# A helical minibinder against a bacterial ABC transporter domain

A phenylalanine on a target loop is the landmark of this site. With a second phenylalanine and a leucine from a neighbouring helix, it forms a hydrophobic patch bordered by polar and charged residues. The target is a bacterial ABC transporter domain-containing protein, and the binder is a 92-residue minibinder. All structures and outcomes here come from computation, with no affinity measured.

Target sequence: MASPDVALRAVGLKKHFGGLTAVSDVSVDVHTGEIHAVIGPNGAGKSTLINLLSGDLSVSAGEIMLGHDDITRLAPDRRARAGLGRSYQKTTIFPQFTAQENVRLAAQAHAASPLKMFGNVFSDADVNRRTREALEQAGLASRAQMTATHLSHGEQRQLEIAMVLATQPRIILLDEPLAGMGQSEARKVVDLIASLKKGRAVLVVEHDMDAVFELADRLTVMADGHVIASGLPQDVRTDPAVRLAYLGVEEDAA

Starting binder: MKKKKKKKSLEKYEKLLEKMLKRLESFDESSSLEDVQKEFADGYLKLKKRFKKDGGDSEEGEELFYNMARQFYLGFNSVVRRLRRRRQRRRQ

A model of the two together, with the target as the first chain:
Amino acid sequence: MASPDVALRAVGLKKHFGGLTAVSDVSVDVHTGEIHAVIGPNGAGKSTLINLLSGDLSVSAGEIMLGHDDITRLAPDRRARAGLGRSYQKTTIFPQFTAQENVRLAAQAHAASPLKMFGNVFSDADVNRRTREALEQAGLASRAQMTATHLSHGEQRQLEIAMVLATQPRIILLDEPLAGMGQSEARKVVDLIASLKKGRAVLVVEHDMDAVFELADRLTVMADGHVIASGLPQDVRTDPAVRLAYLGVEEDAA
Amino acid sequence: MKKKKKKKSLEKYEKLLEKMLKRLESFDESSSLEDVQKEFADGYLKLKKRFKKDGGDSEEGEELFYNMARQFYLGFNSVVRRLRRRRQRRRQ
Repeated sequence: MASPDVALRAVGLKKHFGGLTAVSDVSVDVHTGEIHAVIGPNGAGKSTLINLLSGDLSVSAGEIMLGHDDITRLAPDRRARAGLGRSYQKTTIFPQFTAQENVRLAAQAHAASPLKMFGNVFSDADVNRRTREALEQAGLASRAQMTATHLSHGEQRQLEIAMVLATQPRIILLDEPLAGMGQSEARKVVDLIASLKKGRAVLVVEHDMDAVFELADRLTVMADGHVIASGLPQDVRTDPAVRLAYLGVEEDAA
Repeated sequence: MKKKKKKKSLEKYEKLLEKMLKRLESFDESSSLEDVQKEFADGYLKLKKRFKKDGGDSEEGEELFYNMARQFYLGFNSVVRRLRRRRQRRRQ
């Protein structure tokens, strides 16, 4: 039986801030074709974990592999060139630009080499193709000429994802992609995220199990900087420790 | 004559790009990411307008615009990464 293709592997990750340990011995694998959700309350370490994976924070201990490449000490731009894509907050969108202009900036920047400031590095046709494909994948093709400020909040989230897709990543890290959305807006973004695992790995950080239960292929629950459960969503959902921590105050009535 | 005009025009745009990059690099740790975004957007639109005015409908003009815009965007990304890193260090 062929081994699963592990796109991202984090082993024994630790992060200290002085005397505070924000992440304590956290391991997570994300396979190609898989959506892995990480959930937990505020302060559980989810934000620290995603920042360690993207390189926005340095690890205190542990290792991070992208495929077979050790990216543990790489800066975020080097991880991006190695195939790690991360969606940041809305501040990465230029509201005055069209959706197409936003995505094209990302496509062109990723294709650039610092050593080739002049000369024929890339064809405009290739950059334009990547831009169109990313917009199509994100469900924004019909909105390509719309100024980003006129996109709905859900469409702006789709645009953030399109900008990541334009870099053709092997793994995509999504930081609370469903936050602040009504149910109809969230549906479109959920469907988009579900489609992203085709040919790549996806890690999604969210607060609640209900947000990710149907979406996730695998689920990890964090609390107080630790993993308290990890596995298939249906198994994690029934774990007593998880139910007490995350399914609210609704205890089973016996 | 045409060659000399084209060389002088390219030098003008390179100097403009250099000025725009220096403005981006002037943002410090007290600056918001929104301020950096606005500075980039304003500079990008100014550059685009300048190219349109100078006959930017040509294929060569459009290519030059996108090459300069790319360099400007790479500068923007560098500044944003620097500011995000400094915010994370302050959380320590």

That landmark is the target's Phe94, and its companions are Phe97 and Leu105. Helices 2 and 3 of the binder cover the patch, and helix 3 continues toward the target's Leu57. Each step alters the running best and is compared with it.

## Contacts at the target's Asp124 and Phe97

Step 1 is E63H. The binder's Glu63 sits on helix 3, close to the like charge of the target's Asp124. The result is a predicted gain, and this design becomes the running best. His63 hydrogen-bonds to Asp124 and packs against the target's Asn120. The pose also shifts, and the binder's Arg70 gains hydrogen bonds to the target backbone at Gln108 and Ala109. Trading repulsion for a hydrogen bond is the likely benefit, though the shift may contribute.

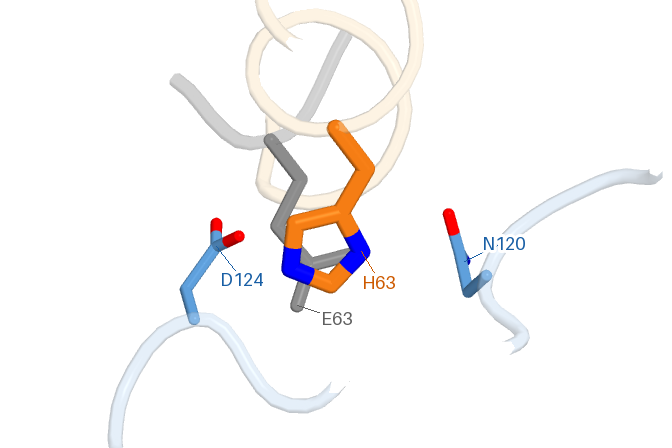
E63H beside the target's Asn120 and Asp124, with the old side chain gray, the new one orange and target residues blue. In every panel, a dashed line is a polar contact in that particular model; the text follows the consensus of the predictions, so the two can differ.

Step 2, A41K, replaces a helix 2 alanine that rests against the target's Phe97. The predicted loss is large. The complex can no longer be modelled with confidence, so the lysine's contacts are unknown. A long, charged side chain probably fits poorly so close to an aromatic ring.

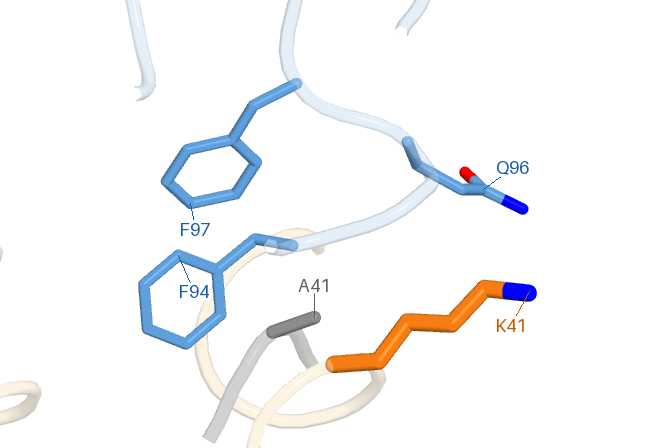
A41K with the target's Phe94, Gln96 and Phe97.

Step 3, A41G, removes the methyl group from the same alanine beside Phe97. It scores below the running best. Gly41 only grazes the target's Gln96 and Phe97, and hydrogen bonds from the binder's Arg70 and Gln88 disappear. Alanine seems to fill a small space while supporting the helix better than flexible glycine, and it stays.

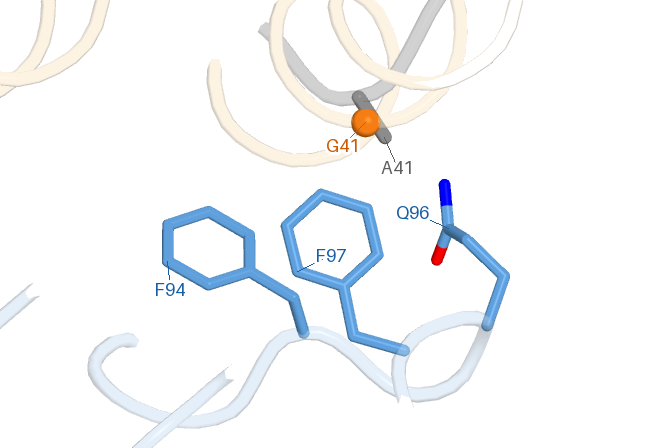
A41G with the target's Phe94, Gln96 and Phe97.

## The middle of the binder's helix 3

In step 4, F76M replaces a ring that packs against the target's Phe94. The predicted effect is negative. Met76 still reaches Phe94, so the difference may lie in the quality of the contact: a flexible chain offers less flat surface than a ring.

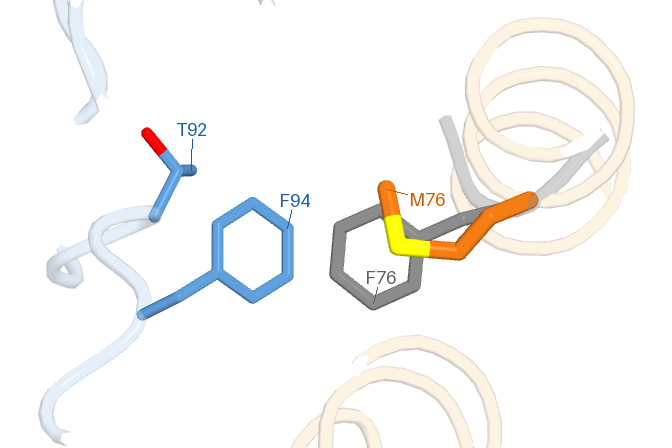
F76M with the target's Thr92 and Phe94.

Step 5 makes A69T, at an alanine with no consistent target contact. The design scores above the running best and replaces it. Thr69 has no consistent partner on the target either, so the contacts do not explain the gain.

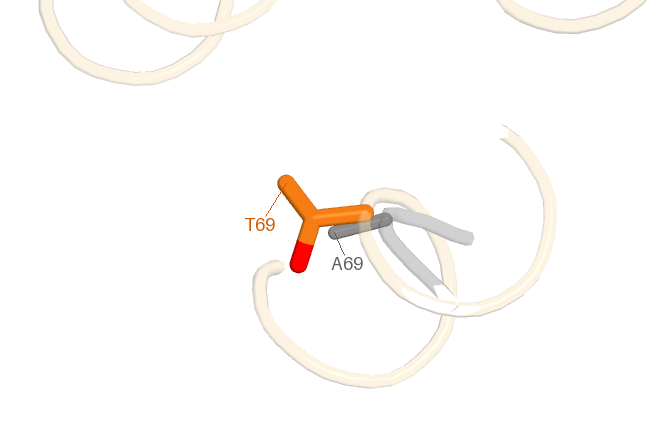
A69T, with no target residue close enough to draw.

Step 6 combines Y73M/Q88L. The binder's Tyr73 lies against the target's Phe94, Leu105 and Ala109, while its Gln88, farther along the helix, only brushes the target's Asn51 and Leu57. Together the changes give a predicted loss. Met73 keeps the tyrosine's partners, and Leu88 packs against the target's Asn51, Asp56 and Leu57. The binder's Arg70 loses backbone hydrogen bonds to the target's Gln108 and Ala111, but also moves away from the like charge of the target's Arg81. Giving up the tyrosine ring may be the cost, although this step cannot separate the changes.

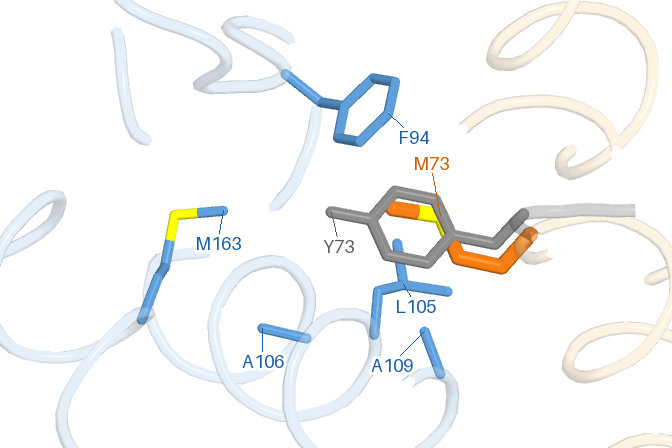
Y73M with the target's Phe94, Leu105, Ala106, Ala109 and Met163.

M68P, in step 7, alters a methionine in faint contact with the target's Met117. This scores below the running best. Pro68 makes no lasting target contact, the binder's His63 loses its hydrogen bond to the target's Asp124, and the binder's Glu62 comes near that same negative charge. Proline lacks the backbone NH that a helix relies on, so it probably distorts this stretch.

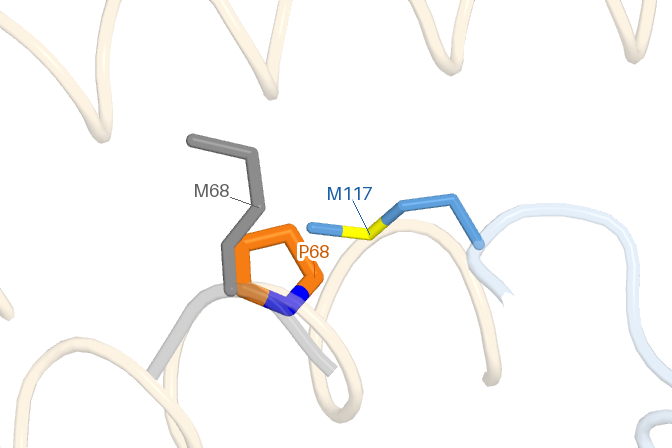
M68P with the target's Met117.

## The hydrophobic patch and the periphery

Step 8 is R85Q, at a helix 3 arginine that hydrogen-bonds to the backbone of the target's Gly55. The predicted effect is neutral, and the running best stands. Gln85 just skims the target's Asp56, while the binder's Gln37 loses its contacts with the target's Ile93 and Phe94. The arginine's bond appears dispensable, perhaps because water competes for it.

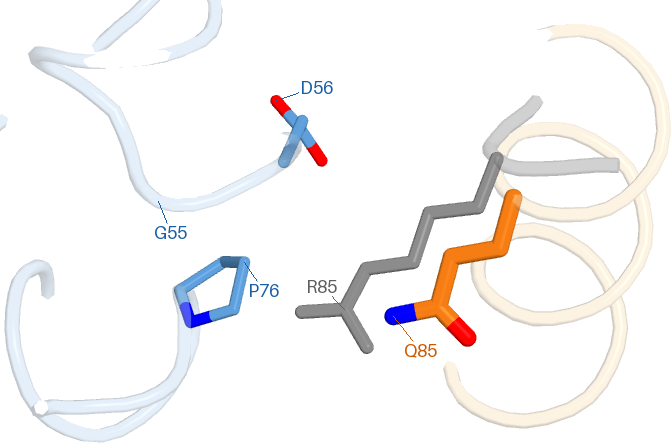
R85Q with the target's Gly55, Asp56 and Pro76.

Step 9 pairs F40V/Q71M. The binder's Phe40, on helix 2, packs against the target's Phe94, Phe97 and Leu105, whereas its Gln71, on helix 3, has no regular target partner. The pair scores far below the running best. No reliable binding arrangement emerges. A valine too short to fill the patch is the natural suspect, but neither change is tested alone.

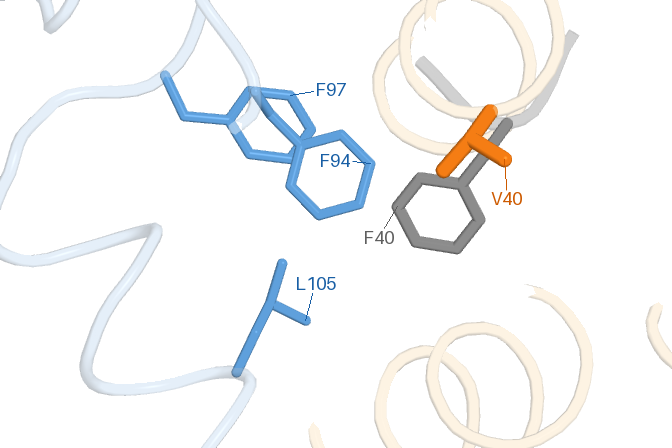
F40V with the target's Phe94, Phe97 and Leu105.

With K6R, step 10 moves to a helix 1 lysine that makes no sustained target contact. The design scores about level with the running best and is not kept. Arg6 also stays off the target, as might be expected when one positive side chain replaces another outside the interface.

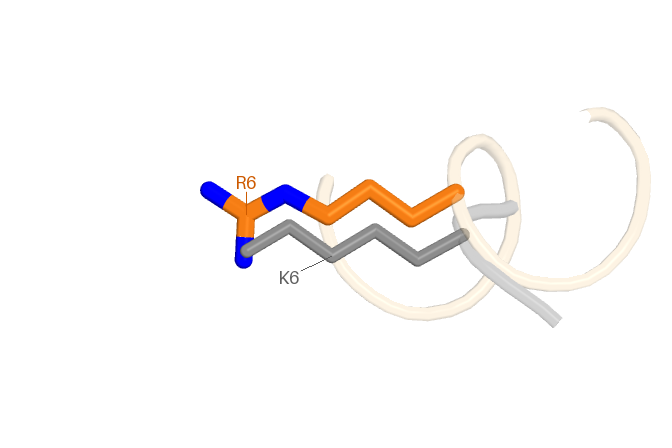
K6R, with the old binder laid onto the new pose and no target residue close enough to draw.

Step 11, F76L, revisits the binder's Phe76, which now contacts the target's Thr92 as well as Phe94. A predicted loss follows. Leu76 keeps only Phe94, and the binder's Gln37 loses its hydrogen bond to the backbone of the target's Ile93. Since methionine also falls short, the position seems to need the size or shape of a ring as well as hydrophobicity.

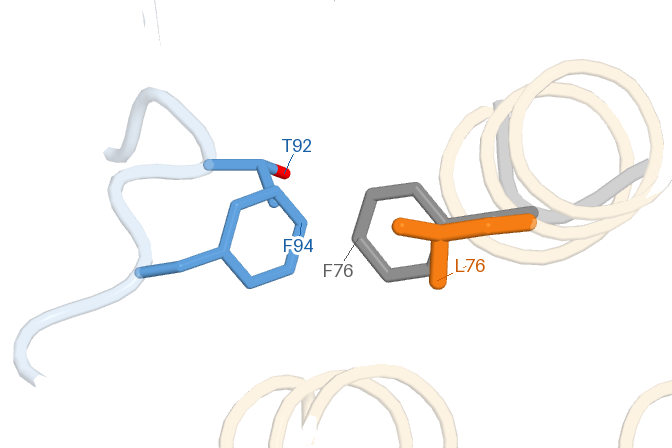
F76L with the target's Thr92 and Phe94.

In step 12, R81F replaces a helix 3 arginine lying against the target's Pro76. There is essentially no predicted difference, so the arginine stays. Phe81 packs against the target's Pro76 and Asp56, and the binder's Glu14 meets the target's Met117. A ring beside an aspartate may simply gain little from the extra contact.

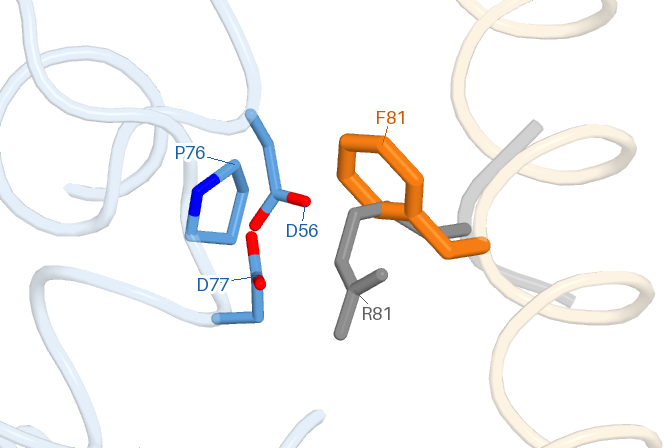
R81F with the target's Asp56, Pro76 and Asp77.

Step 13, F40Y, adds a hydroxyl to the binder ring that sits against the target's Phe94, Phe97 and Leu105. The predicted effect is negative. Tyr40 keeps those partners, while the binder's Arg70 sheds the same contacts as in step 6. The hydroxyl gains no hydrogen bond to the target and may be costly to bury in a nonpolar patch.

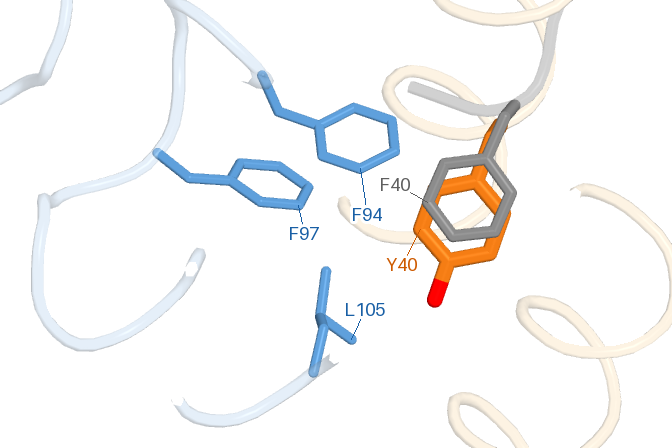
F40Y with the target's Phe94, Phe97 and Leu105.

## The binder's tail and helix 2

Step 14 makes Q88L/R89E near the end of helix 3. The binder's Gln88 lightly touches the target's Asn51 and Leu57, and its Arg89 has no stable target contact. The pair brings a predicted gain and becomes the running best. Leu88 packs against the target's Asn51, Asp56 and Leu57, and Glu89 also rests on Leu57. Better coverage of that leucine is a plausible reason, though neither change can be credited alone. The binder's Arg70 loses the same contacts as in steps 6 and 13, so their loss is unlikely to be the whole explanation there.

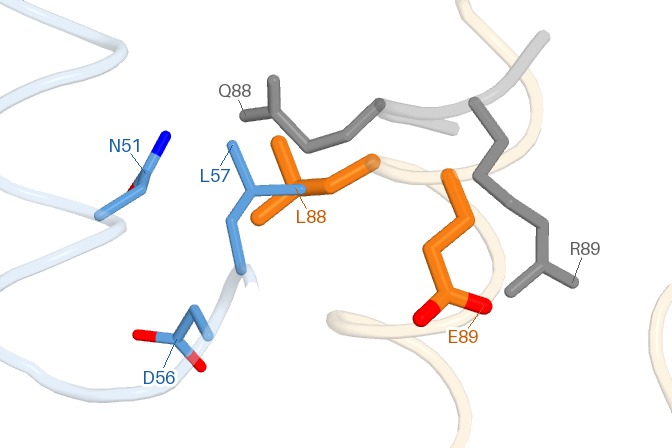
Q88L/R89E with the target's Asn51, Asp56 and Leu57.

Step 15 is R91P, at a helix 3 arginine with no persistent target partner. The predicted effect is negligible, and the change is not carried forward. Pro91 packs against the target's Phe17 as the binder's Gln92 gives up that contact, and the binder's Glu89 gains hydrogen bonds to the target's Ser58. One contact with Phe17 may just offset another, and proline probably disturbs little at a helix end.

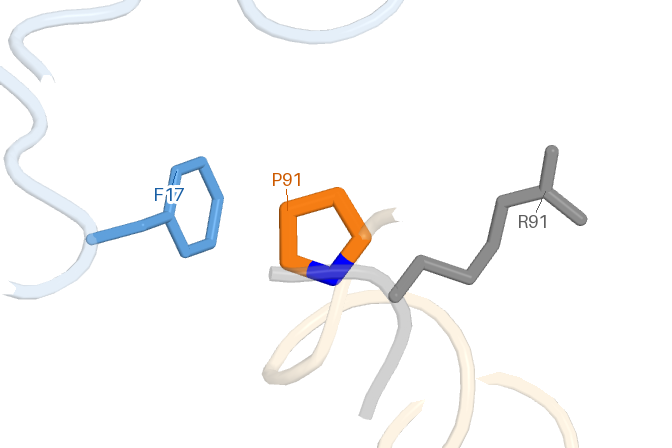
R91P with the target's Phe17.

Step 16 tries F40Y on the updated running best, where the binder's Phe40 still meets the target's Phe94, Phe97 and Leu105. It scores below that design. Tyr40 retains these partners, and the binder's Ala41 adds a contact with the target's Gln96. The same result in two backgrounds supports the inference that the hydroxyl is a poor fit.

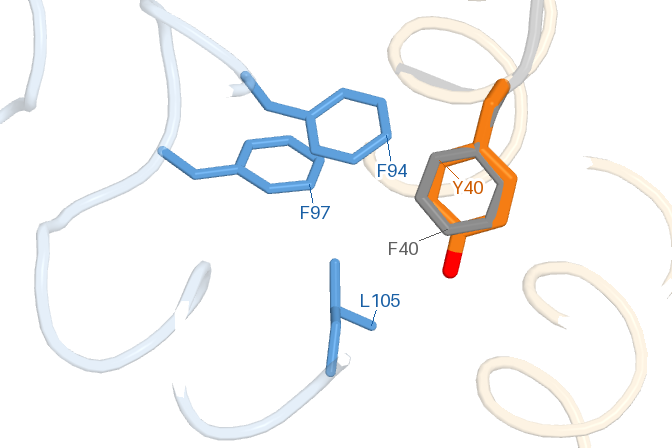
F40Y with the target's Phe94, Phe97 and Leu105.

## The interface as a whole

The best design overall comes from step 14 and carries E63H/A69T/Q88L/R89E. It shows a large predicted gain over the start, and its interface is modelled with confidence.

Best binder: MKKKKKKKSLEKYEKLLEKMLKRLESFDESSSLEDVQKEFADGYLKLKKRFKKDGGDSEEGEHLFYNMTRQFYLGFNSVVRRLRRRRLERRQ

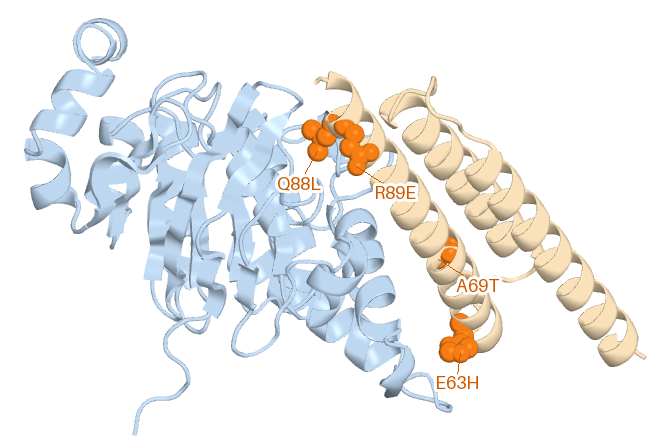
The whole final complex, with the target pale blue, the binder pale orange and side chains that differ from the start as orange spheres.

The predictions favor aromatic packing on the target's Phe94, Phe97 and Leu105. That means phenylalanine at binder positions 40 and 76 and, less certainly, tyrosine at 73, with a small alanine at 41. The binder's Tyr44 and Leu45 also cover Phe97, and its Lys48 forms a salt bridge with the target's Glu101, though these positions are untested.

Around the patch, the predictions favor a hydrogen-bonding histidine at binder position 63, facing the target's Asp124, and Leu88 together with Glu89 over the target's Leu57. They also favor threonine at binder position 69, for reasons the contacts leave open. In the binder, they argue against a negative charge at 63, lysine or glycine at 41, a hydroxyl on the ring at 40, methionine or leucine at 76, and proline in mid-helix at 68.